Side-chain changes in a minibinder against FhaB/FipA

A methionine, flexible and hydrophobic, lies in a short strand between two loops at this site on the FHA domain-containing protein FhaB/FipA from Brevibacterium. A 70-residue minibinder was altered against it, each candidate being made from the best design so far, called the template. All structures and binding effects here were computed, and confirming them would take experiments.

Target sequence: PPGRAAPQHAPPPRAAPPQQQAPPVPRALHLTSGALAGMVIPLGAGPITLGRAGGNTVVLEDDFASGHHARIVPDSGRWYVEDLGSTNGTFINGQRLHSPVEMRIGTPVTIGHTTLELRP

Starting binder: PRRRRRRYRRLRLFLRNALRVARHRAPGEYFEARYRDGDRSFVLRGYVSPAFIREIERELREVERALRRA

Here is the predicted structure of the unmutated complex.
Amino acid sequence: PPGRAAPQHAPPPRAAPPQQQAPPVPRALHLTSGALAGMVIPLGAGPITLGRAGGNTVVLEDDFASGHHARIVPDSGRWYVEDLGSTNGTFINGQRLHSPVEMRIGTPVTIGHTTLELRP
Amino acid sequence: PRRRRRRYRRLRLFLRNALRVARHRAPGEYFEARYRDGDRSFVLRGYVSPAFIREIERELREVERALRRA
Repeated sequence: PPGRAAPQHAPPPRAAPPQQQAPPVPRALHLTSGALAGMVIPLGAGPITLGRAGGNTVVLEDDFASGHHARIVPDSGRWYVEDLGSTNGTFINGQRLHSPVEMRIGTPVTIGHTTLELRP
Repeated sequence: PRRRRRRYRRLRLFLRNALRVARHRAPGEYFEARYRDGDRSFVLRGYVSPAFIREIERELREVERALRRA
């Protein structure tokens, strides 16, 4: 019978696989100023609403935020922030939002005196 | 005393928000919320379950009780 040529028993390499990295995915909401500074809330499958009213997902302690100020909505692997008709507005790069805008990782969003951003 | 009360108020705010987020998660989903306040950090981590939710609720009640006594 033909001999099976079993090469040595070198263990498989433990090297990282070839560089085929997916883009970083937002996984957490970081609150970076205001009363909530230092809090990290995990993102999930559904929207996050923000405002002073107790019915929001994230209740802001911020006198310059509206009761129902903004929401952060997942869509097709991306996250968007939308102002909900707030008195003082929702801002990215000093610009007031007038329609939903994608939240890219690291871009601060301002609601009253509260800032927040997405991170991996 | 005033520093301690501020720390309890901020922890309460964290726990209230973390609880709201956890309640909207699917059972069995991994959950991790964090809060850093100076040299202190607080971490809630685990898999979402009724027991996990009750643990957060219990911690919130303890903080609320401490604030009423202060």

In the starting model, the binder's first helix laid L13, F14, N17, R20 and V21 across a mostly nonpolar target surface that included the methionine, M39. The binder's first strand ran alongside target residues G38 to P42, joined to them by backbone hydrogen bonds.

The first candidate changed F to K at position 14, and predicted affinity fell sharply. The binder's F14 had rested against target M39 from the first helix, whereas the lysine variant could not be placed reliably. A charged group was probably a poor substitute for a ring beside that greasy side chain.

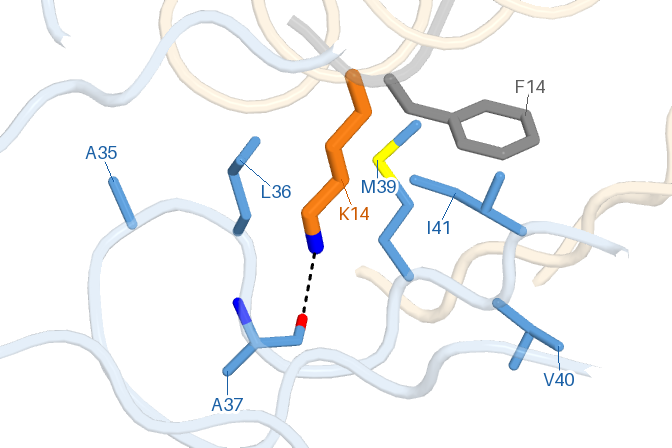
F to K at position 14 near target L36, M39 and I41, with the old side chain gray, the new one orange and target residues blue. Throughout, dashed lines are the polar contacts of just the one model drawn; the text counts only contacts that most of the models share.

R to S at position 34, in the binder's strand, was predicted to be advantageous. Serine gave up the arginine's side-chain contact with target V40 but kept the backbone hydrogen bond to it. The strand pairing seemed to be what mattered, and a long, charged side chain may have been a burden there. S34 entered the template.

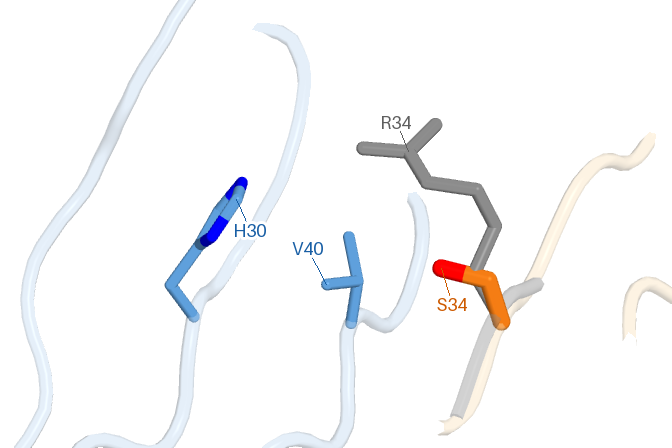
R to S at position 34, with target H30 and V40.

Combining L to I at position 13 with A to M at position 33 left predicted binding essentially unchanged. In the helix, isoleucine kept target L36 and reached E61 but lost A35 and M39. In the strand, methionine met target M39, I41 and P42, where alanine had only grazed V40 and P42. Losses and gains may have cancelled, and neither change was kept.

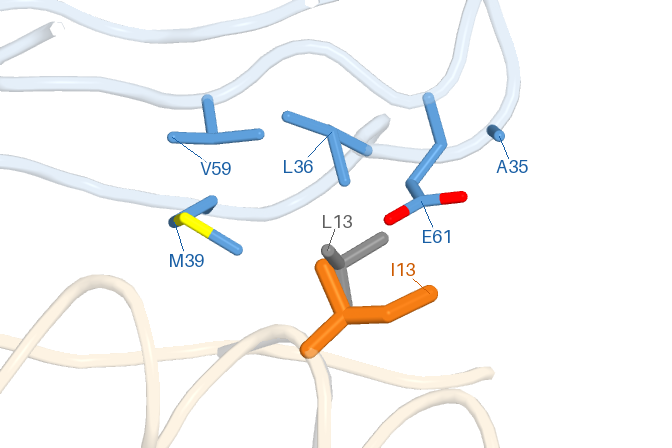
L to I at position 13, with target A35, L36, M39 and E61.

N to D at position 17, together with R to L at position 25, came out far behind in the prediction. No dependable complex emerged. The binder's N17 had touched target V58 and hydrogen-bonded to the V59 backbone, while R25, in a loop, had touched P42 and bonded to its backbone. Neither new side chain can normally donate a hydrogen bond, but the blame could not be divided.

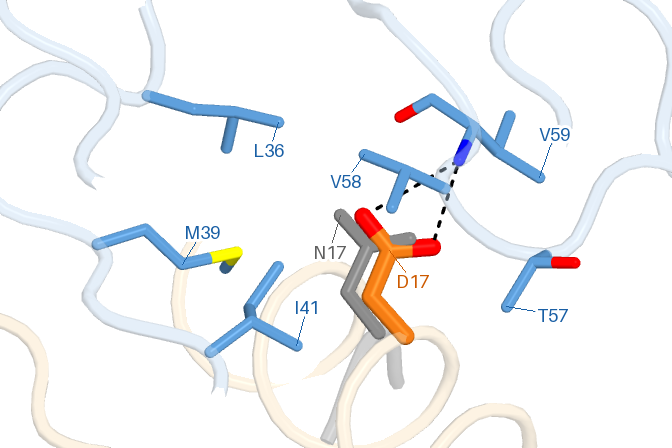
N to D at position 17, with target T57, V58 and V59.

The next candidate paired R to M at position 10 with S to L at position 34 and was predicted to be severely damaging. Its position on the target was uncertain. Methionine could not reproduce the hydrogen bonds from the binder's R10 to the backbone of target A35 and A37, though leucine may also have disturbed the strand pairing at V40.

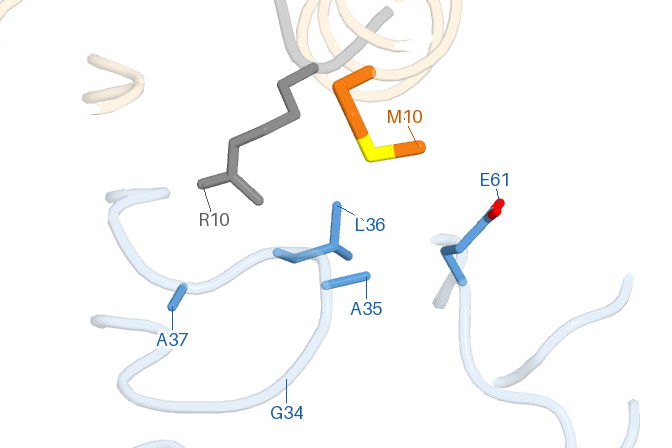
R to M at position 10, with target A35, L36 and A37.

With L to I at position 13 made alone, predicted binding was reduced. Isoleucine still touched target L36 and M39 and added E61, but it lost A35. Branching next to the backbone alters a side chain's reach and suits a helix less well, which may explain why the template's leucine fared better.

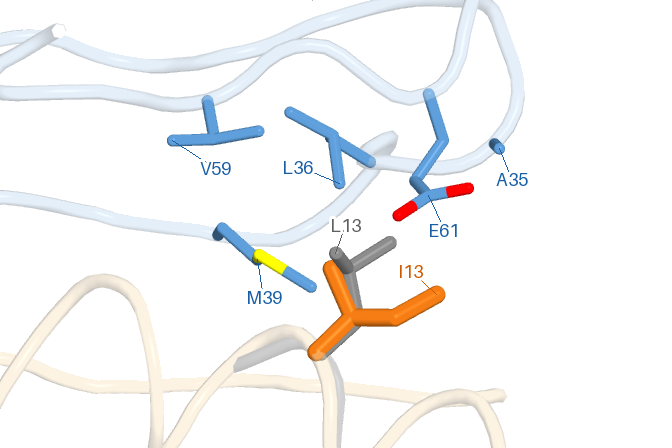
L to I at position 13, with target A35, L36, M39 and E61.

Changing E to F at position 32 was predicted to be strongly deleterious. This strand residue of the binder had only brushed target P42, yet the variant gave no trustworthy bound arrangement. So faint a contact did not explain the result.

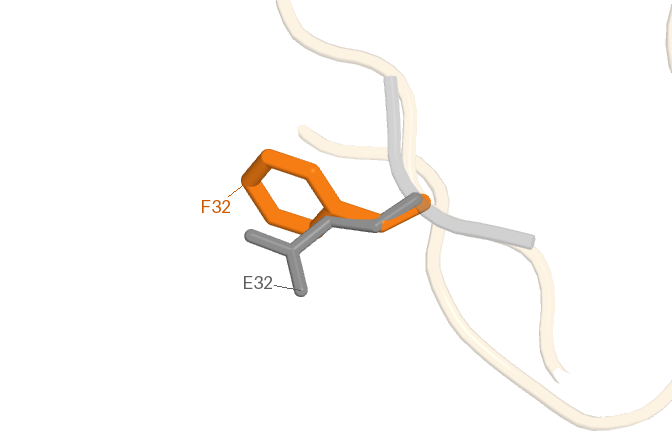
E to F at position 32, with no target residue near enough to draw.

Predicted affinity fell steeply for R to Y at position 10 plus F to Y at position 14. The binder's Y10 lay against target A35, L36 and E61, and its Y14 against M39 and I41, but the hydrogen bonds to the A35 and A37 backbone were gone. Other contacts were reshuffled, with binder R25 losing target P42 and binder R20 trading V59 for a backbone bond to N56. The added aromatic contact apparently did not repay these losses, though neither tyrosine was tested separately.

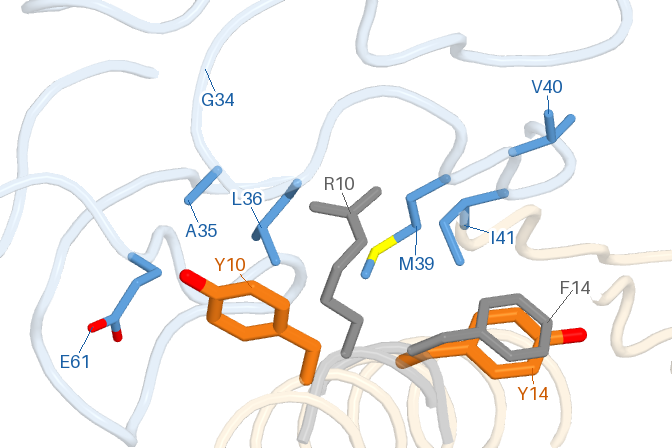
R to Y at position 10 and F to Y at position 14, with target A35, L36, M39, I41 and E61.

Y to F at position 35 came out ahead in the prediction. Both rings sat against target M39 from the binder's strand, and binder V21 actually lost its contact with target P42. No new contact accounted for the gain, but removing the hydroxyl may have suited the nonpolar surroundings, since burying an unpaired polar group is costly. F35 was carried forward.

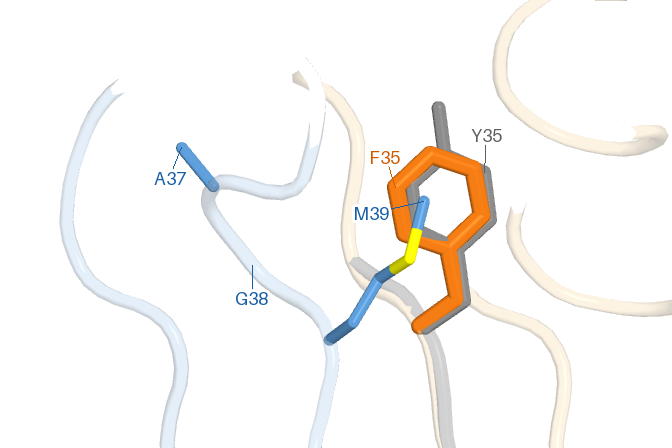
Y to F at position 35, with target A37, G38 and M39.

On this updated template, E to F at position 32 was again predicted to be very damaging. This time a complex was modelled, with the ring only skimming target I41 and P42, and binder R25 gaining a hydrogen bond to the target's L43 backbone. The contacts still offered no explanation, so the glutamate may have mattered within the binder itself.

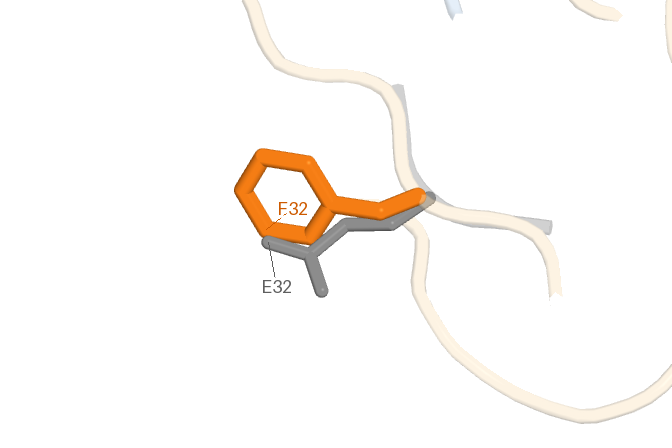
E to F at position 32, where no target residue lies close enough to be shown.

A to Y at position 33 greatly reduced predicted binding. Tyrosine reached target M39 and I41 and hydrogen-bonded to the T57 backbone, but the binder moved. Its N17 and R20 left target V58 and V59, respectively, and formed polar links to E61, while its R10 lost the bond to A35. The rigid ring probably wedged the helix out of its previous seat.

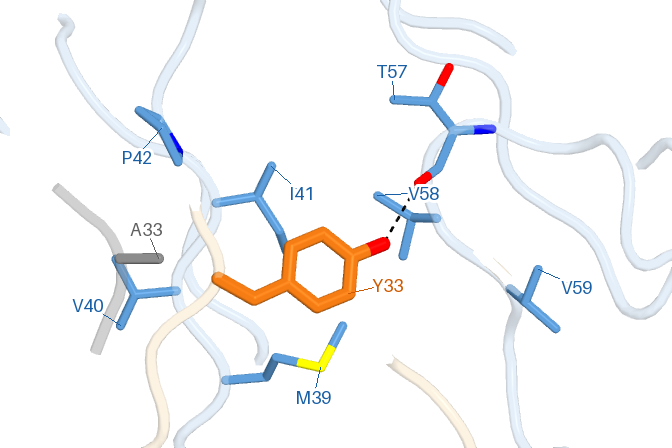
A to Y at position 33, with target M39, I41 and T57.

Another candidate carried R to P at position 20 and F to Y at position 31, and it finished far behind in the prediction. The binder's R20 had leaned on target V59 and its F31 on P42, but the variant's placement was unreliable. Proline lacks the backbone NH that a helix needs, making it the likelier cause, although the tyrosine could not be cleared.

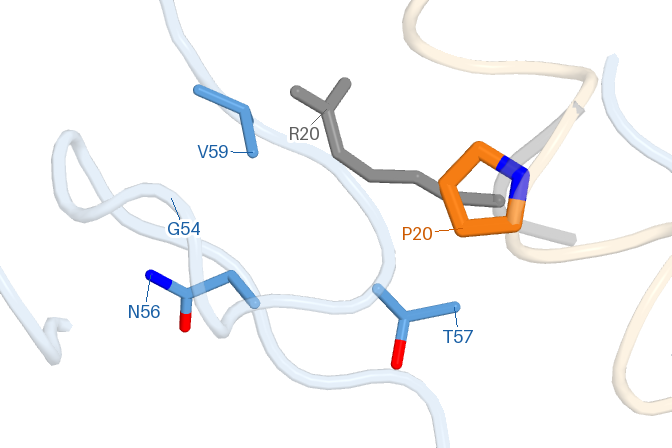
R to P at position 20, with the variant laid onto the earlier design's pose beside target N56, T57 and V59.

Predicted affinity fell with R to K at position 10. Lysine kept the positive charge but hardly reached target A35, and the hydrogen bonds to the A35 and A37 backbone disappeared. A new contact between binder N17 and target M39 did not compensate. This suggested that the loop needed arginine's longer reach and broad hydrogen-bonding head, and that charge alone was insufficient.

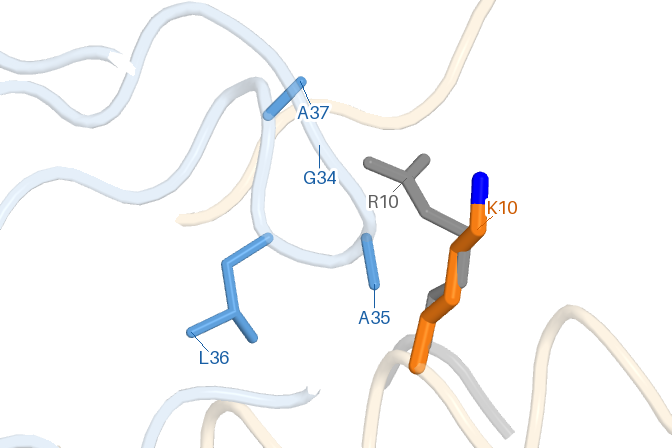
R to K at position 10, with target G34, A35, L36 and A37.

R to A at position 10 with F to M at position 35 was predicted to be highly deleterious. Alanine made no lasting contact with the target, and methionine only grazed target G38 and M39, although binder N17 again picked up M39. The loop bonds and the ring contact were lost together, so either or both could have been responsible.

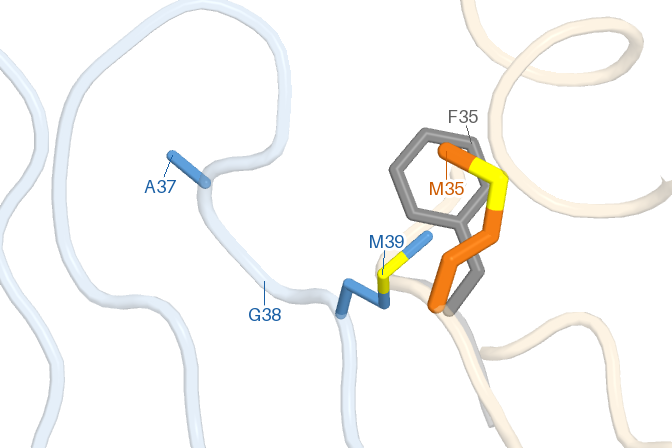
F to M at position 35, with target A37, G38 and M39.

R to E at position 36 was predicted to be neutral. Despite the reversed charge, this strand residue kept its backbone hydrogen bond to target G38, and binder N17 gained contact with target M39. A bond between backbones can survive very different side chains, which probably explained the tolerance. The template kept its arginine.

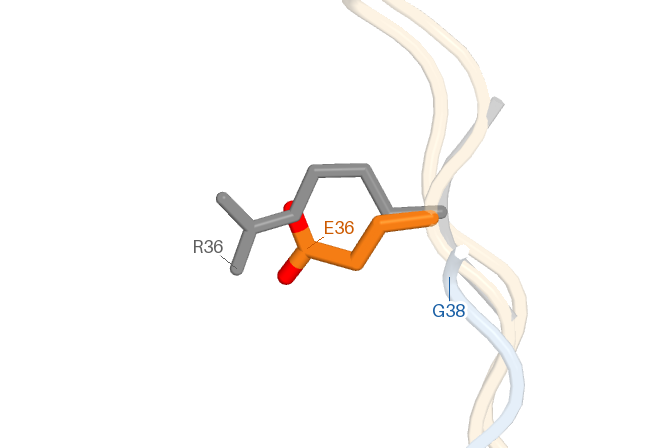
R to E at position 36, with target G38.

Predicted binding was improved by R to F at position 25 together with R to Q at position 36. Phenylalanine gave up the hydrogen bond to target P42 and instead spread over P42, L43 and G44, while glutamine preserved the backbone bond to G38. The binder shifted, bringing its R20 against target T57. Aromatic rings sit well on proline and exposed backbone, so F25 was a plausible source of the gain, but neither change was isolated. Both joined the template.

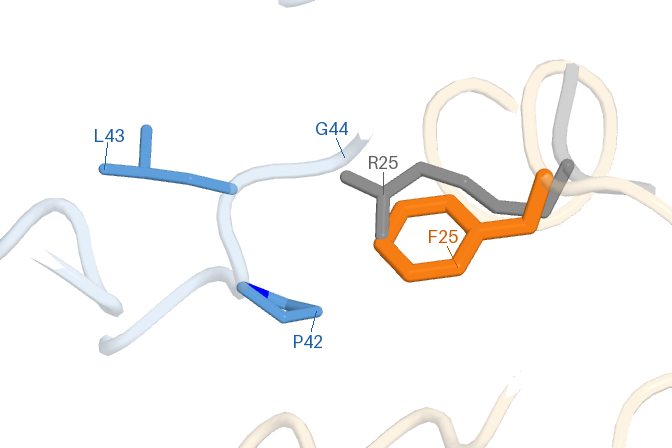
R to F at position 25, with target P42, L43 and G44.

I to F at position 53, in the binder's second helix, was predicted to be tolerated, with no clear gain. Neither side chain held a contact with the target, which fit the lack of effect, even though the binder settled differently. The change was not adopted.

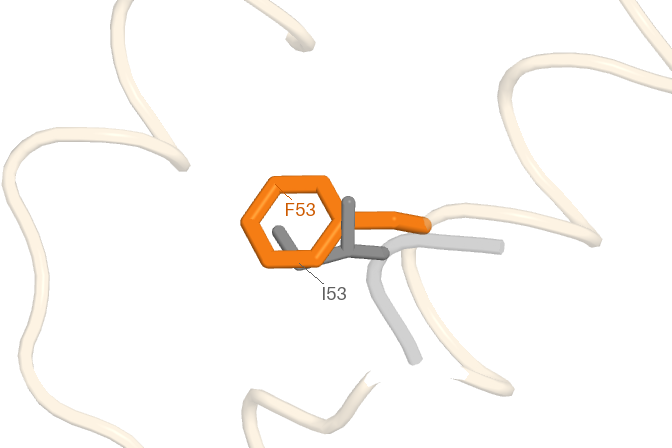
I to F at position 53, with no target residue within drawing range.

A to M at position 33, made alone, came out level in the prediction. Methionine again met target M39, I41 and P42, and as the binder repositioned, its V21 regained target P42. A flexible chain seemed to fit where the tyrosine ring had been disruptive, but the added contact brought no predicted benefit, and alanine stayed.

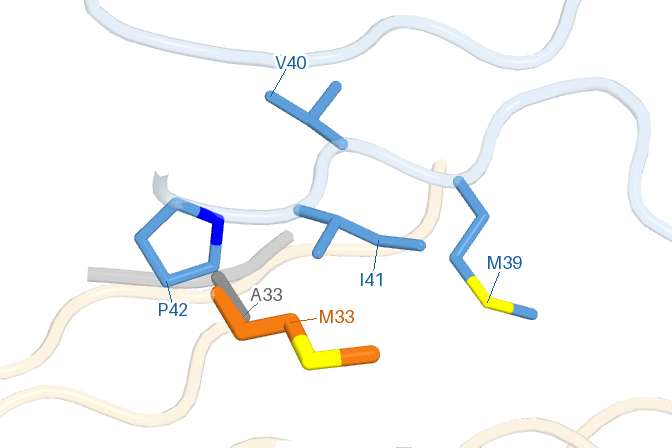
A to M at position 33, with target M39, V40, I41 and P42.

The best design overall therefore carried R to F at position 25, R to S at position 34, Y to F at position 35 and R to Q at position 36. It came out far ahead of the starting binder in the prediction, with a confidently modelled interface.

Final binder: PRRRRRRYRRLRLFLRNALRVARHFAPGEYFEASFQDGDRSFVLRGYVSPAFIREIERELREVERALRRA

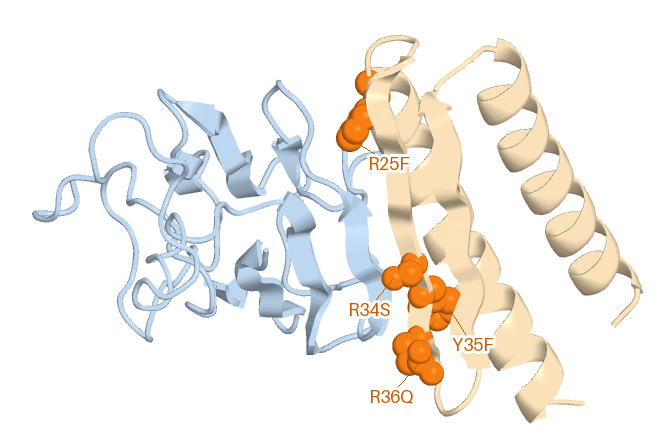
The whole final complex, with the target pale blue, the binder pale orange and the side chains that differ from the start as orange spheres.

Taken together, the predictions favored nonpolar cover for target M39, supplied by leucine at binder position 13 and phenylalanine at 14 and 35. They favored arginine at 10 for bonding to the backbone of target A35 and A37. The binder's strand paired with target V40 and G38 through its backbone, with small serine preferred at 34 and several polar side chains accepted at 36. The best model also placed binder F25 and F31 against target P42, V21 against I41, and N17 and R20 along T57 to V59, although their separate contributions were not established.

The single changes that the predictions argued against were lysine at binder position 10 or 14, isoleucine at 13, phenylalanine at 32 and tyrosine at 33. Aspartate at 17 and proline at 20 were suspect, but appeared only in pairs. Extra contact alone did not reliably raise predicted affinity, and it fared badly when it came at the expense of the helix's existing hydrogen bonds to the target.